User: How does this minibinder sit on its target, a phycobilisome protein from Cyanobacteriota?

Target: MQAELNQLLVKAENRYLQTEELLGFKSYSETLAQRLKIYEFLRDREVVIFQPVADQISVIFPQEKQERLEQVLQQWILILRHSAMAMLLNDSEYLQRRVIDWLSGIVQAHNTQAIDTQVYQLLNTRLNELLSAKAMVFIQPFLEQVKSYLLKP

Starting binder: MSSKKEAIEEVRRILKDVSDHHDDGEEGLRYKQKRLIRALFVLIIILQVYDDDDDDDDELRELIKLMVEEIDRMIELQEKLKKIREEKEK

Backbone model:
């Protein structure tokens, strides 16, 4: 989105924006208020979101060291924080740079993909319980981006 | 570099500037477009950089609402100028 906004600024220096460009500018600005509300919900409820995920992961992986499960959960807290910011900005490249480029190597090096897959599924279920279907439409594309790049078989 | 409060005030100044700008011609429209896009850019920086858990969230939502109102006025102005141009070409 920042690159797209910079392009709009450059265009506005040289000419009128076309009607479609202005309507896009309006649409982005209108949805920003909706996205902010969802972002605030996610930011303010991390414990409510993640405590059931943490509890269930301990049951699913009872032979794993607690420290290892905690490390993976901390990484997913950061993933959700950045996914929520990417959703707020409507900017998939933000998520790519801040999370996916760095964490894909860590998952492979630490061999945590089985745990990560379960955390993703539990987190997705939990978010569907806490958010309306309408709100899920805003965050779901960024969660799918994480799935497609980070959890690739 | 700037504090969150200073960035919020920059957005307010931009929106007041656009509201008070009475040139409804092509140059005035172009000026308003540039200022409003900058206001959005500053808002994005606030949201991305100064993400803290204080009570400014209501203020940010108010600024977004005011910006949308100015964008609507700018779209209306653009439609008026388009009609004037079409009438001249007849």
């Amino acid at each position: 989105m920042q690159a797209e906004l910079n392009q709009l600024l450059v265009k506005a220096e040289n000419r009128y924006l076309q009607t479609e460009e202005l309507l896009g500018f309006k649409s982005y600005s209108e949805t920003l208020a909706q996205r902010l509300k969802i972002y605030e919900f996610l930011r303010d409820r991390e414990v409510v979101i993640f405590q059931p995920v943490a509890d269930q992961i301990s049951v699913i992986f009872p032979q794993e060291k607690q420290e290892r499960l905690e490390q993976v959960l901390q990484q997913w807290i950061l993933i959700l924080r950045h996914s929520a910011m990417a959703m707020l900005l409507n900017d998939s490249e933000y998520l790519q740079r801040r999370v996916i480029d760095w964490l894909s190597g860590i998952v492979q090096a630490h061999n945590t993909q089985a745990i990560d897959t379960q955390v993703y599924q539990l987190l997705n279920t939990r978010l569907n319980e806490l958010l309306s279907a309408k709100a899920m439409v805003f965050i779901q594309p960024f969660l799918e981006q994480v799935k497609s790049y980070l959890l690739k078989p | 570099m700037s504090s969150k409060k200073e960035a919020i005030e920059e957005v307010r100044r931009i929106l007041k500037d656009v509201s008070d700008h009475h040139d409804d011609g092509e140059e005035g429209l172009r000026y308003k477009q540039k200022r409003l896009i900058r206001a959005l850019f500053v808002l994005i920086i606030i949201l991305q950089v100064y993400d803290d858990d204080d009570d400014d969230d209501d203020e940010l939502r108010e600024l977004i609402k005011l910006m949308v109102e100015e964008i609507d006025r700018m779209i209306e102005l653009q439609e008026k100028l388009k009609k004037i141009r079409e009438e001249k070409e007849k």

Reply: All structures and binding changes here are computed, and none is confirmed by measurement. The binder's second helix lays Ile37, Leu40, Ile44 and Leu47 along a hydrophobic target surface that includes Phe25, Tyr28 and Leu32. Its third helix runs alongside, and the connecting acidic loop lies near target Tyr39 and Arg43.

User: Rate Asp51Leu as positive, negative or null for affinity.

Reply: Null, by prediction. This loop position trades a hydrogen bond to target Tyr39 and a salt bridge to Arg43 for nonpolar contact with target Leu36 and Tyr39, perhaps an even exchange.

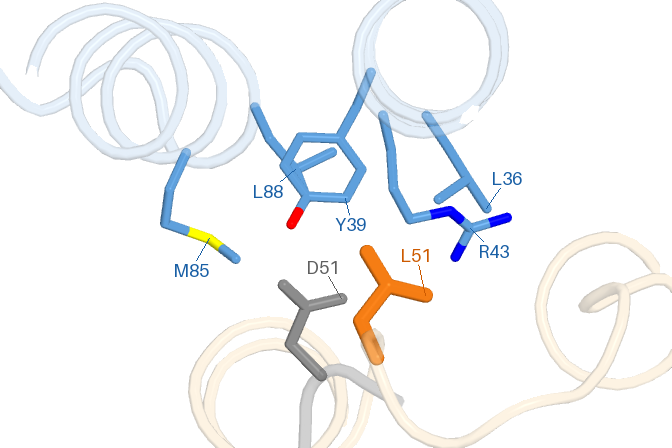
Asp51Leu near target Tyr39 and Arg43, with the old side chain gray, the new one orange and target residues blue. The close-ups each come from a single predicted structure, whose polar contacts are dashed; the description keeps to bonds found in a majority of the models.

User: Following Ile37Lys/Asp53Glu, how does binding compare with the running best?

Reply: It is predicted to be far worse. Binder Ile37 sits against target Leu8, Leu9 and Phe25, while Asp53 only grazes target Arg43. The variant cannot be placed reliably, but burying lysine's charge is a plausible cause.

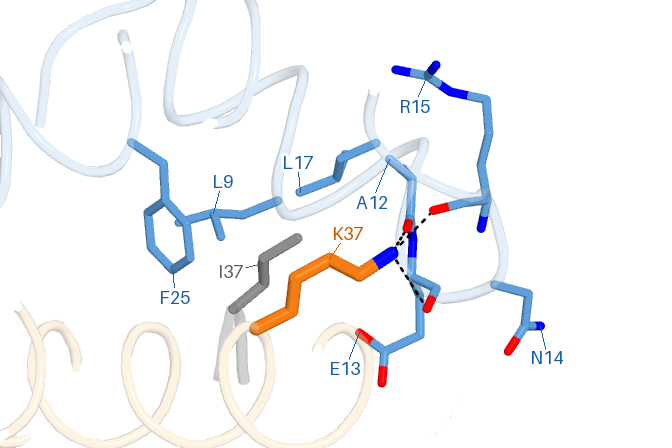
Ile37Lys near target Leu9 and Phe25.

User: Would Leu29Phe/Ile44Leu be worth keeping?

Reply: Yes, predicted binding improves, making this the running best. On the second helix, the larger Phe29 keeps target Tyr16 and also reaches Leu22. Binder Leu44 retains target Tyr28 and Leu32 but leaves Leu89. Either mutation could be responsible.

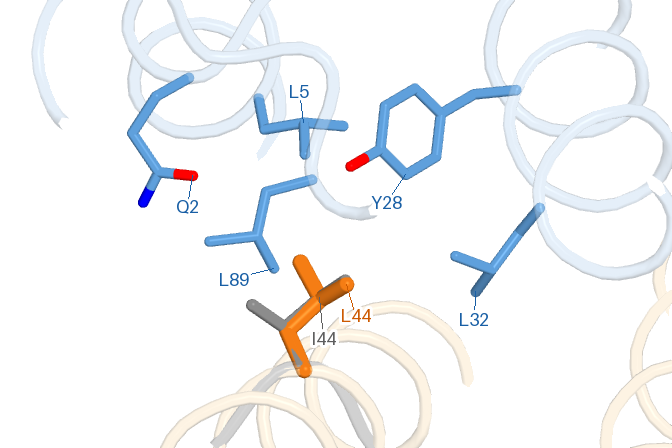
Ile44Leu near target Tyr28, Leu32 and Leu89.

User: How would you rate Glu26Gln/Leu44Phe?

Reply: Strongly negative for predicted affinity. Binder position 26 loses its hydrogen bond to target Tyr16, and Phe44 shifts from target Leu32 toward Leu5 and Leu89. The ring may be too bulky for leucine's place.

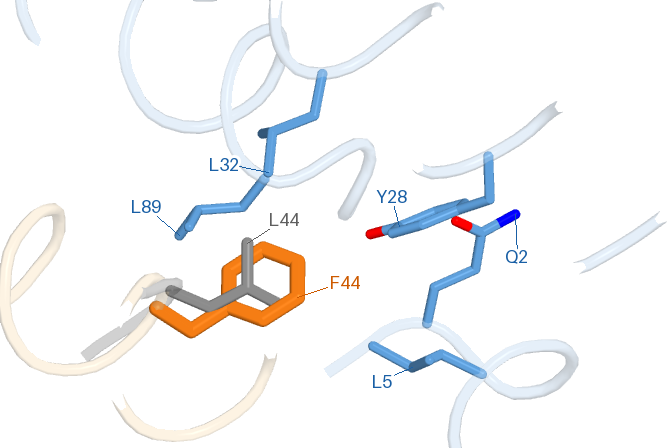
Leu44Phe near target Leu5, Tyr28 and Leu89.

User: How does Arg30Lys compare with the running best?

Reply: It is expected to bind comparably. This second-helix position still touches target Tyr16 but loses a hydrogen bond to the Glu13 backbone, suggesting that bond is dispensable.

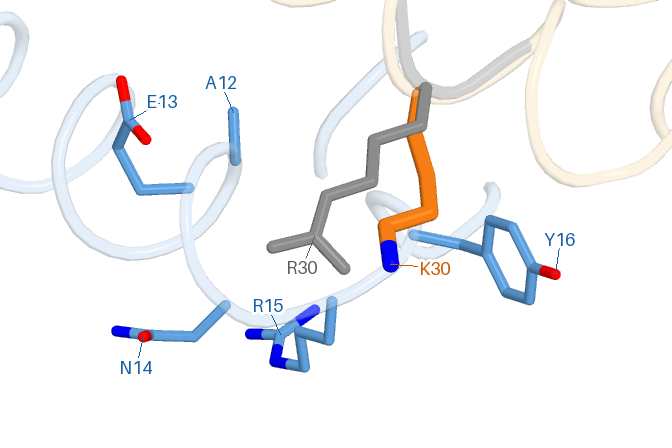
Arg30Lys near target Glu13 and Tyr16.

User: Is Val68Ala/Ile71Phe worth adopting?

Reply: No, modelled binding declines sharply. On the third helix, Ala68 no longer reaches target Lys26, while Phe71 adds target Leu22. The second helix loses contacts with target Leu8, Phe25 and Leu32, so the new ring may be wedging it away.

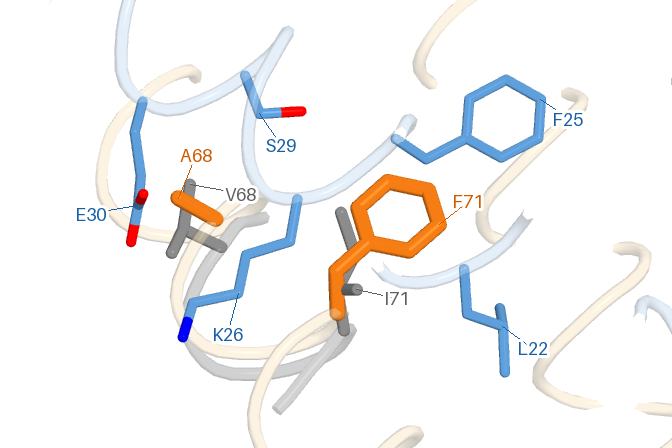
Val68Ala/Ile71Phe near target Leu22, Phe25 and Lys26.

User: Is Leu40Met/Leu47Ile positive, negative or null?

Reply: Negative, by prediction. Binder Met40 extends to target Ser29 and Leu32, and Ile47 exchanges target Leu36 for Met85. The contacts offer no clear explanation, though methionine's flexibility or isoleucine's branching might suit this core less well.

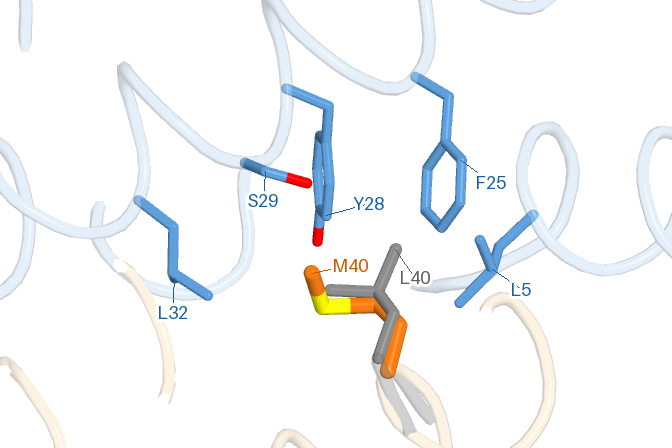
Leu40Met near target Phe25, Tyr28 and Leu32.

User: How does binding fare after Asp57Thr/Met74Val?

Reply: It is computed to be weaker. On the third helix, Thr57 replaces a repulsion from target Glu40 with a hydrogen bond but sacrifices the salt bridge to Arg43. Binder Val74 meets target Leu22, and Asp51 lets go of target Tyr39. The polar losses may outweigh the gains.

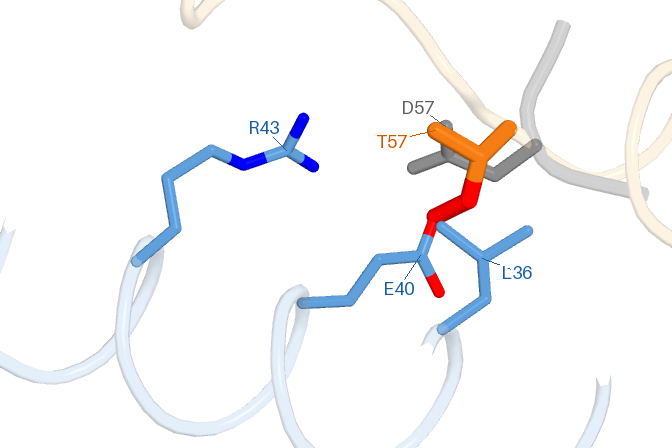
Asp57Thr near target Glu40 and Arg43.

User: Would Gln78Lys be worth keeping?

Reply: Not especially; predicted binding barely changes. This third-helix position keeps its hydrogen bond to the target Leu17 backbone and loses those to Thr19, which appear to matter little.

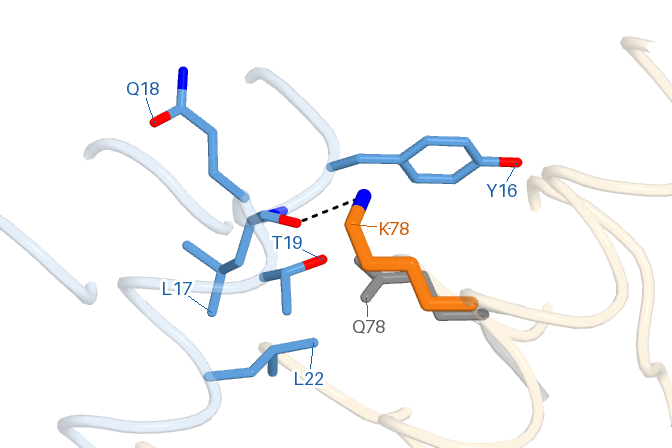
Gln78Lys near target Leu17 and Thr19.

User: Rate Val68Lys/Gln78Leu for affinity.

Reply: Strongly negative in the predictions. Binder Leu78 cannot form glutamine's hydrogen bonds to target Thr19 or the Leu17 backbone, and lysine had preserved the latter. Binder Lys68 loses contact with target Lys26, possibly through charge repulsion. Either could do the damage.

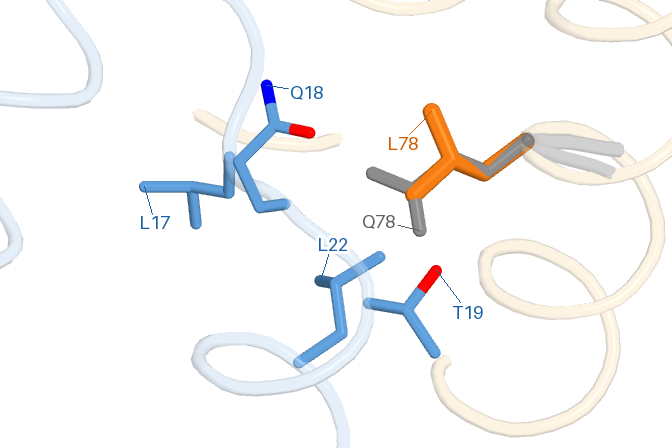
Gln78Leu near target Leu17, Gln18 and Thr19.

User: How does Asp53His compare with the running best?

Reply: Modelled binding is similar. The aspartate has no lasting partner, whereas histidine hydrogen-bonds to target Arg43 and Asp44. In a loop, such bonds may only repay the cost of displacing water and restricting motion.

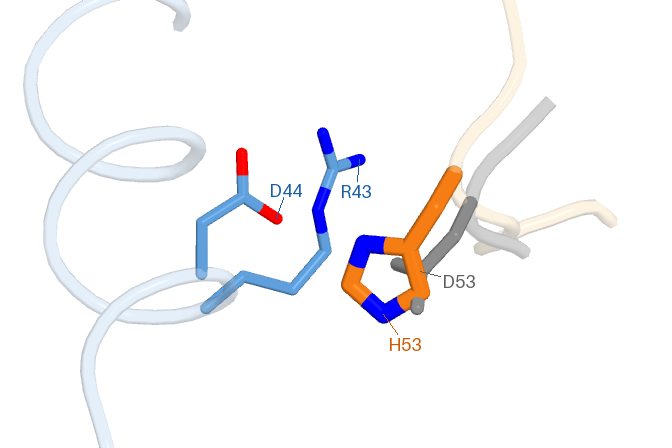
Asp53His near target Arg43 and Asp44.

User: Should Leu47Arg/Asp51Glu be adopted?

Reply: No, predicted binding falls steeply. Binder Arg47 gains a salt bridge to target Glu40 but abandons Leu32 and Leu88, while the binder's Glu51 disengages. The new charge pair probably cannot replace the lost hydrophobic packing.

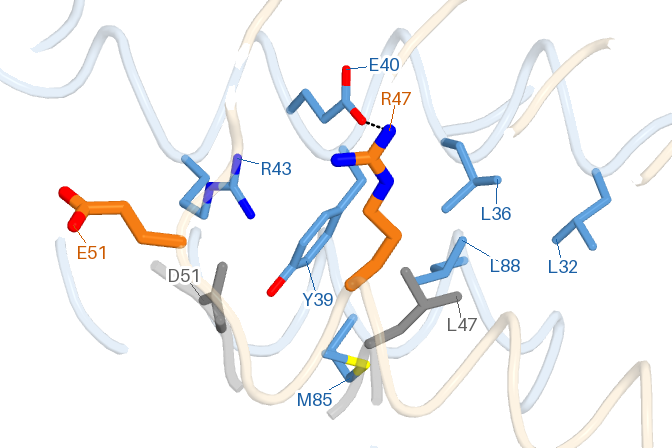
Leu47Arg/Asp51Glu near target Leu32, Tyr39 and Glu40.

User: What is your rating for Asp51Gly?

Reply: Positive for predicted affinity, so it joins Leu29Phe/Ile44Leu in the running best. Glycine gives up side-chain contact with target Tyr39 and Met85 and bonds to that tyrosine through its backbone. Since leucine also removed the charge without benefit, glycine's flexibility or small size may be what helps.

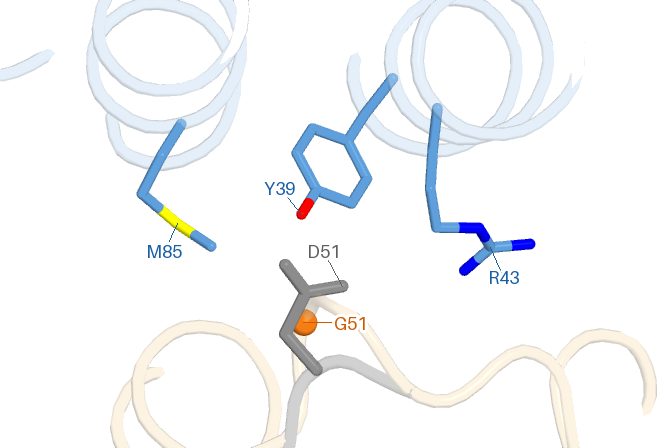
Asp51Gly near target Tyr39, Arg43 and Met85.

User: Following Gln33Asn, how does the binder compare?

Reply: It is expected to bind about as well. The shorter amide on the second helix loses hydrogen bonds to the target backbone at Ala12 and Arg15 but holds the one at Leu17, which may suffice.

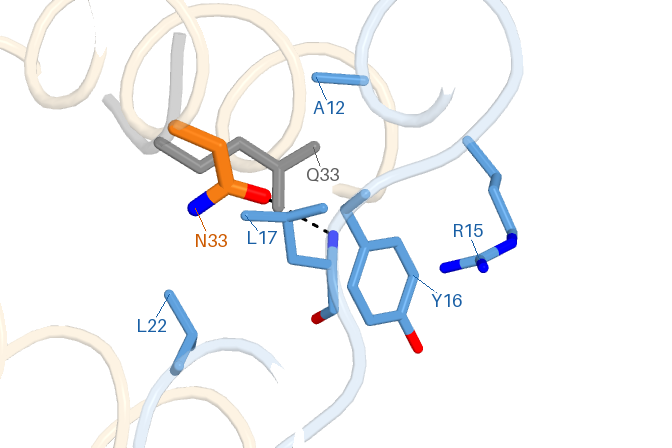
Gln33Asn near target Ala12, Arg15 and Leu17.

User: Is Leu44Tyr/Asp72Ser worth keeping?

Reply: No, computed binding declines. Binder Tyr44 leaves target Tyr28 and Leu32 for Met1, Gln2, Leu5 and Leu89. On the third helix, Ser72 forfeits the salt bridge to target Lys26. Both losses could contribute.

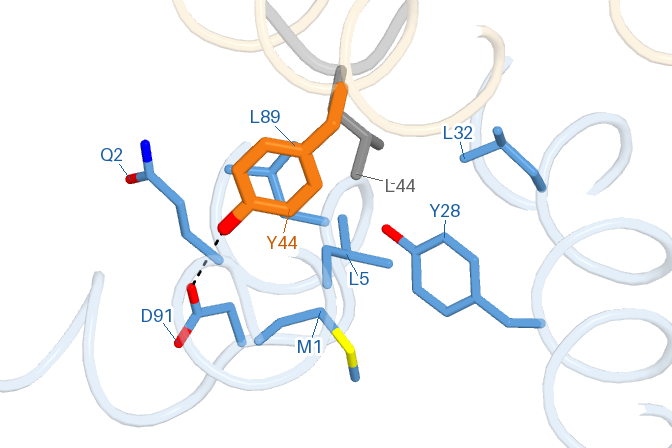
Leu44Tyr near target Leu5, Tyr28 and Leu32.

User: Rate Arg30Lys/Val68Ile.

Reply: Null, by prediction. Binder Lys30 leaves target Arg15 and only brushes Tyr16. Binder Ile68 rests against target Ser29 and Glu30 just as valine does, so its extra carbon seems to add little.

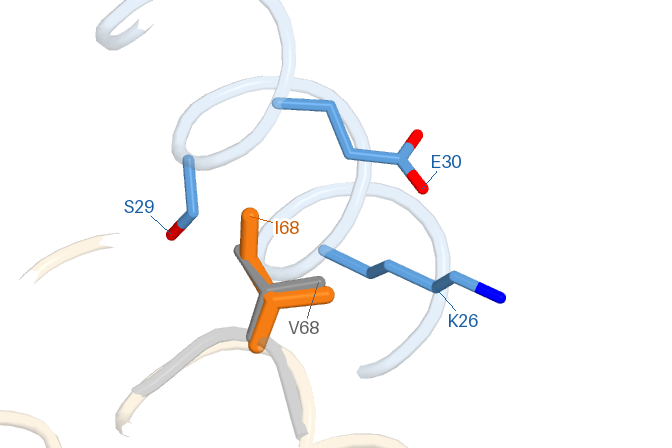
Val68Ile near target Ser29 and Glu30.

User: How does Gln48Glu/Ile84Glu compare with the running best?

Reply: Predicted binding is comparable. On the second helix, Glu48 keeps target Leu89 and swaps Met85 for Tyr94. Binder position 84 has no persistent target contact before or after.

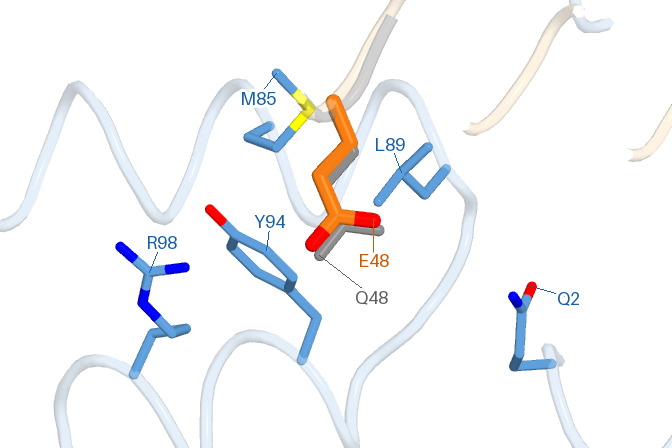
Gln48Glu near target Met85, Leu89 and Tyr94.

User: Would Ile37Phe/Asp57Gln be worth adopting?

Reply: Not especially; modelled binding hardly moves. Binder Phe37 keeps isoleucine's partners and adds target Ala12 and Leu17. Binder Gln57 hydrogen-bonds to target Glu40 but loses the Arg43 salt bridge. The effects may cancel, or both may be small.

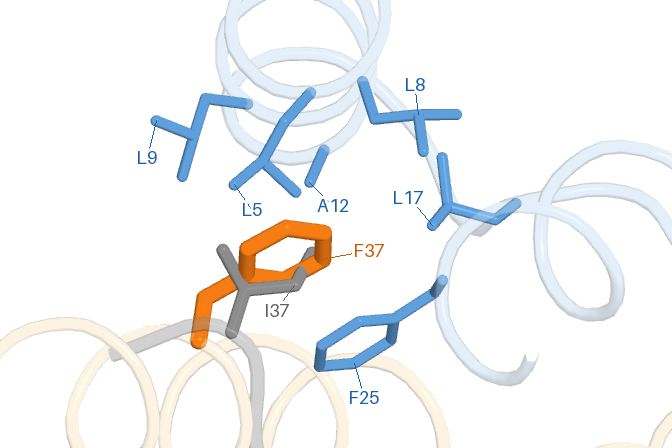
Ile37Phe near target Leu8, Leu9 and Phe25.

User: Which design is best overall?

Reply: The variant carrying Leu29Phe/Ile44Leu/Asp51Gly, predicted to bind far better than the start.

Final binder: MSSKKEAIEEVRRILKDVSDHHDDGEEGFRYKQKRLIRALFVLLIILQVYGDDDDDDDELRELIKLMVEEIDRMIELQEKLKKIREEKEK

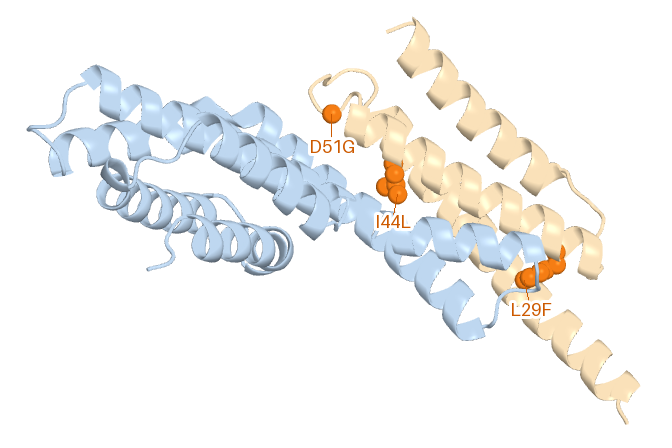
The final complex, with the target pale blue, the binder pale orange and Leu29Phe/Ile44Leu/Asp51Gly as orange spheres.

User: What does this target want from a binder?

Reply: The predictions favor a hydrophobic second-helix face, with isoleucine or possibly phenylalanine at 37 and leucines at 40, 44 and 47, covering the target around Phe25, Tyr28 and Leu32. At the ends, they favor binder Phe29 against target Tyr16 and Leu22, though its gain came paired with Leu44, and glycine at 51 beside target Tyr39.

They also favor keeping hydrogen-bonding side chains at binder 33 and 78 for the target Leu17 backbone, medium branched ones at 68 and 71, and aspartate at 72 opposite target Lys26. Extra contacts at the rim bring little predicted benefit.

They disfavor positive charge at binder 37 or 47, aromatic rings at 44 or 71, alanine or lysine at 68, and leucine at 78. Each of these warnings comes from a variant with paired mutations, so the individual blame remains an inference.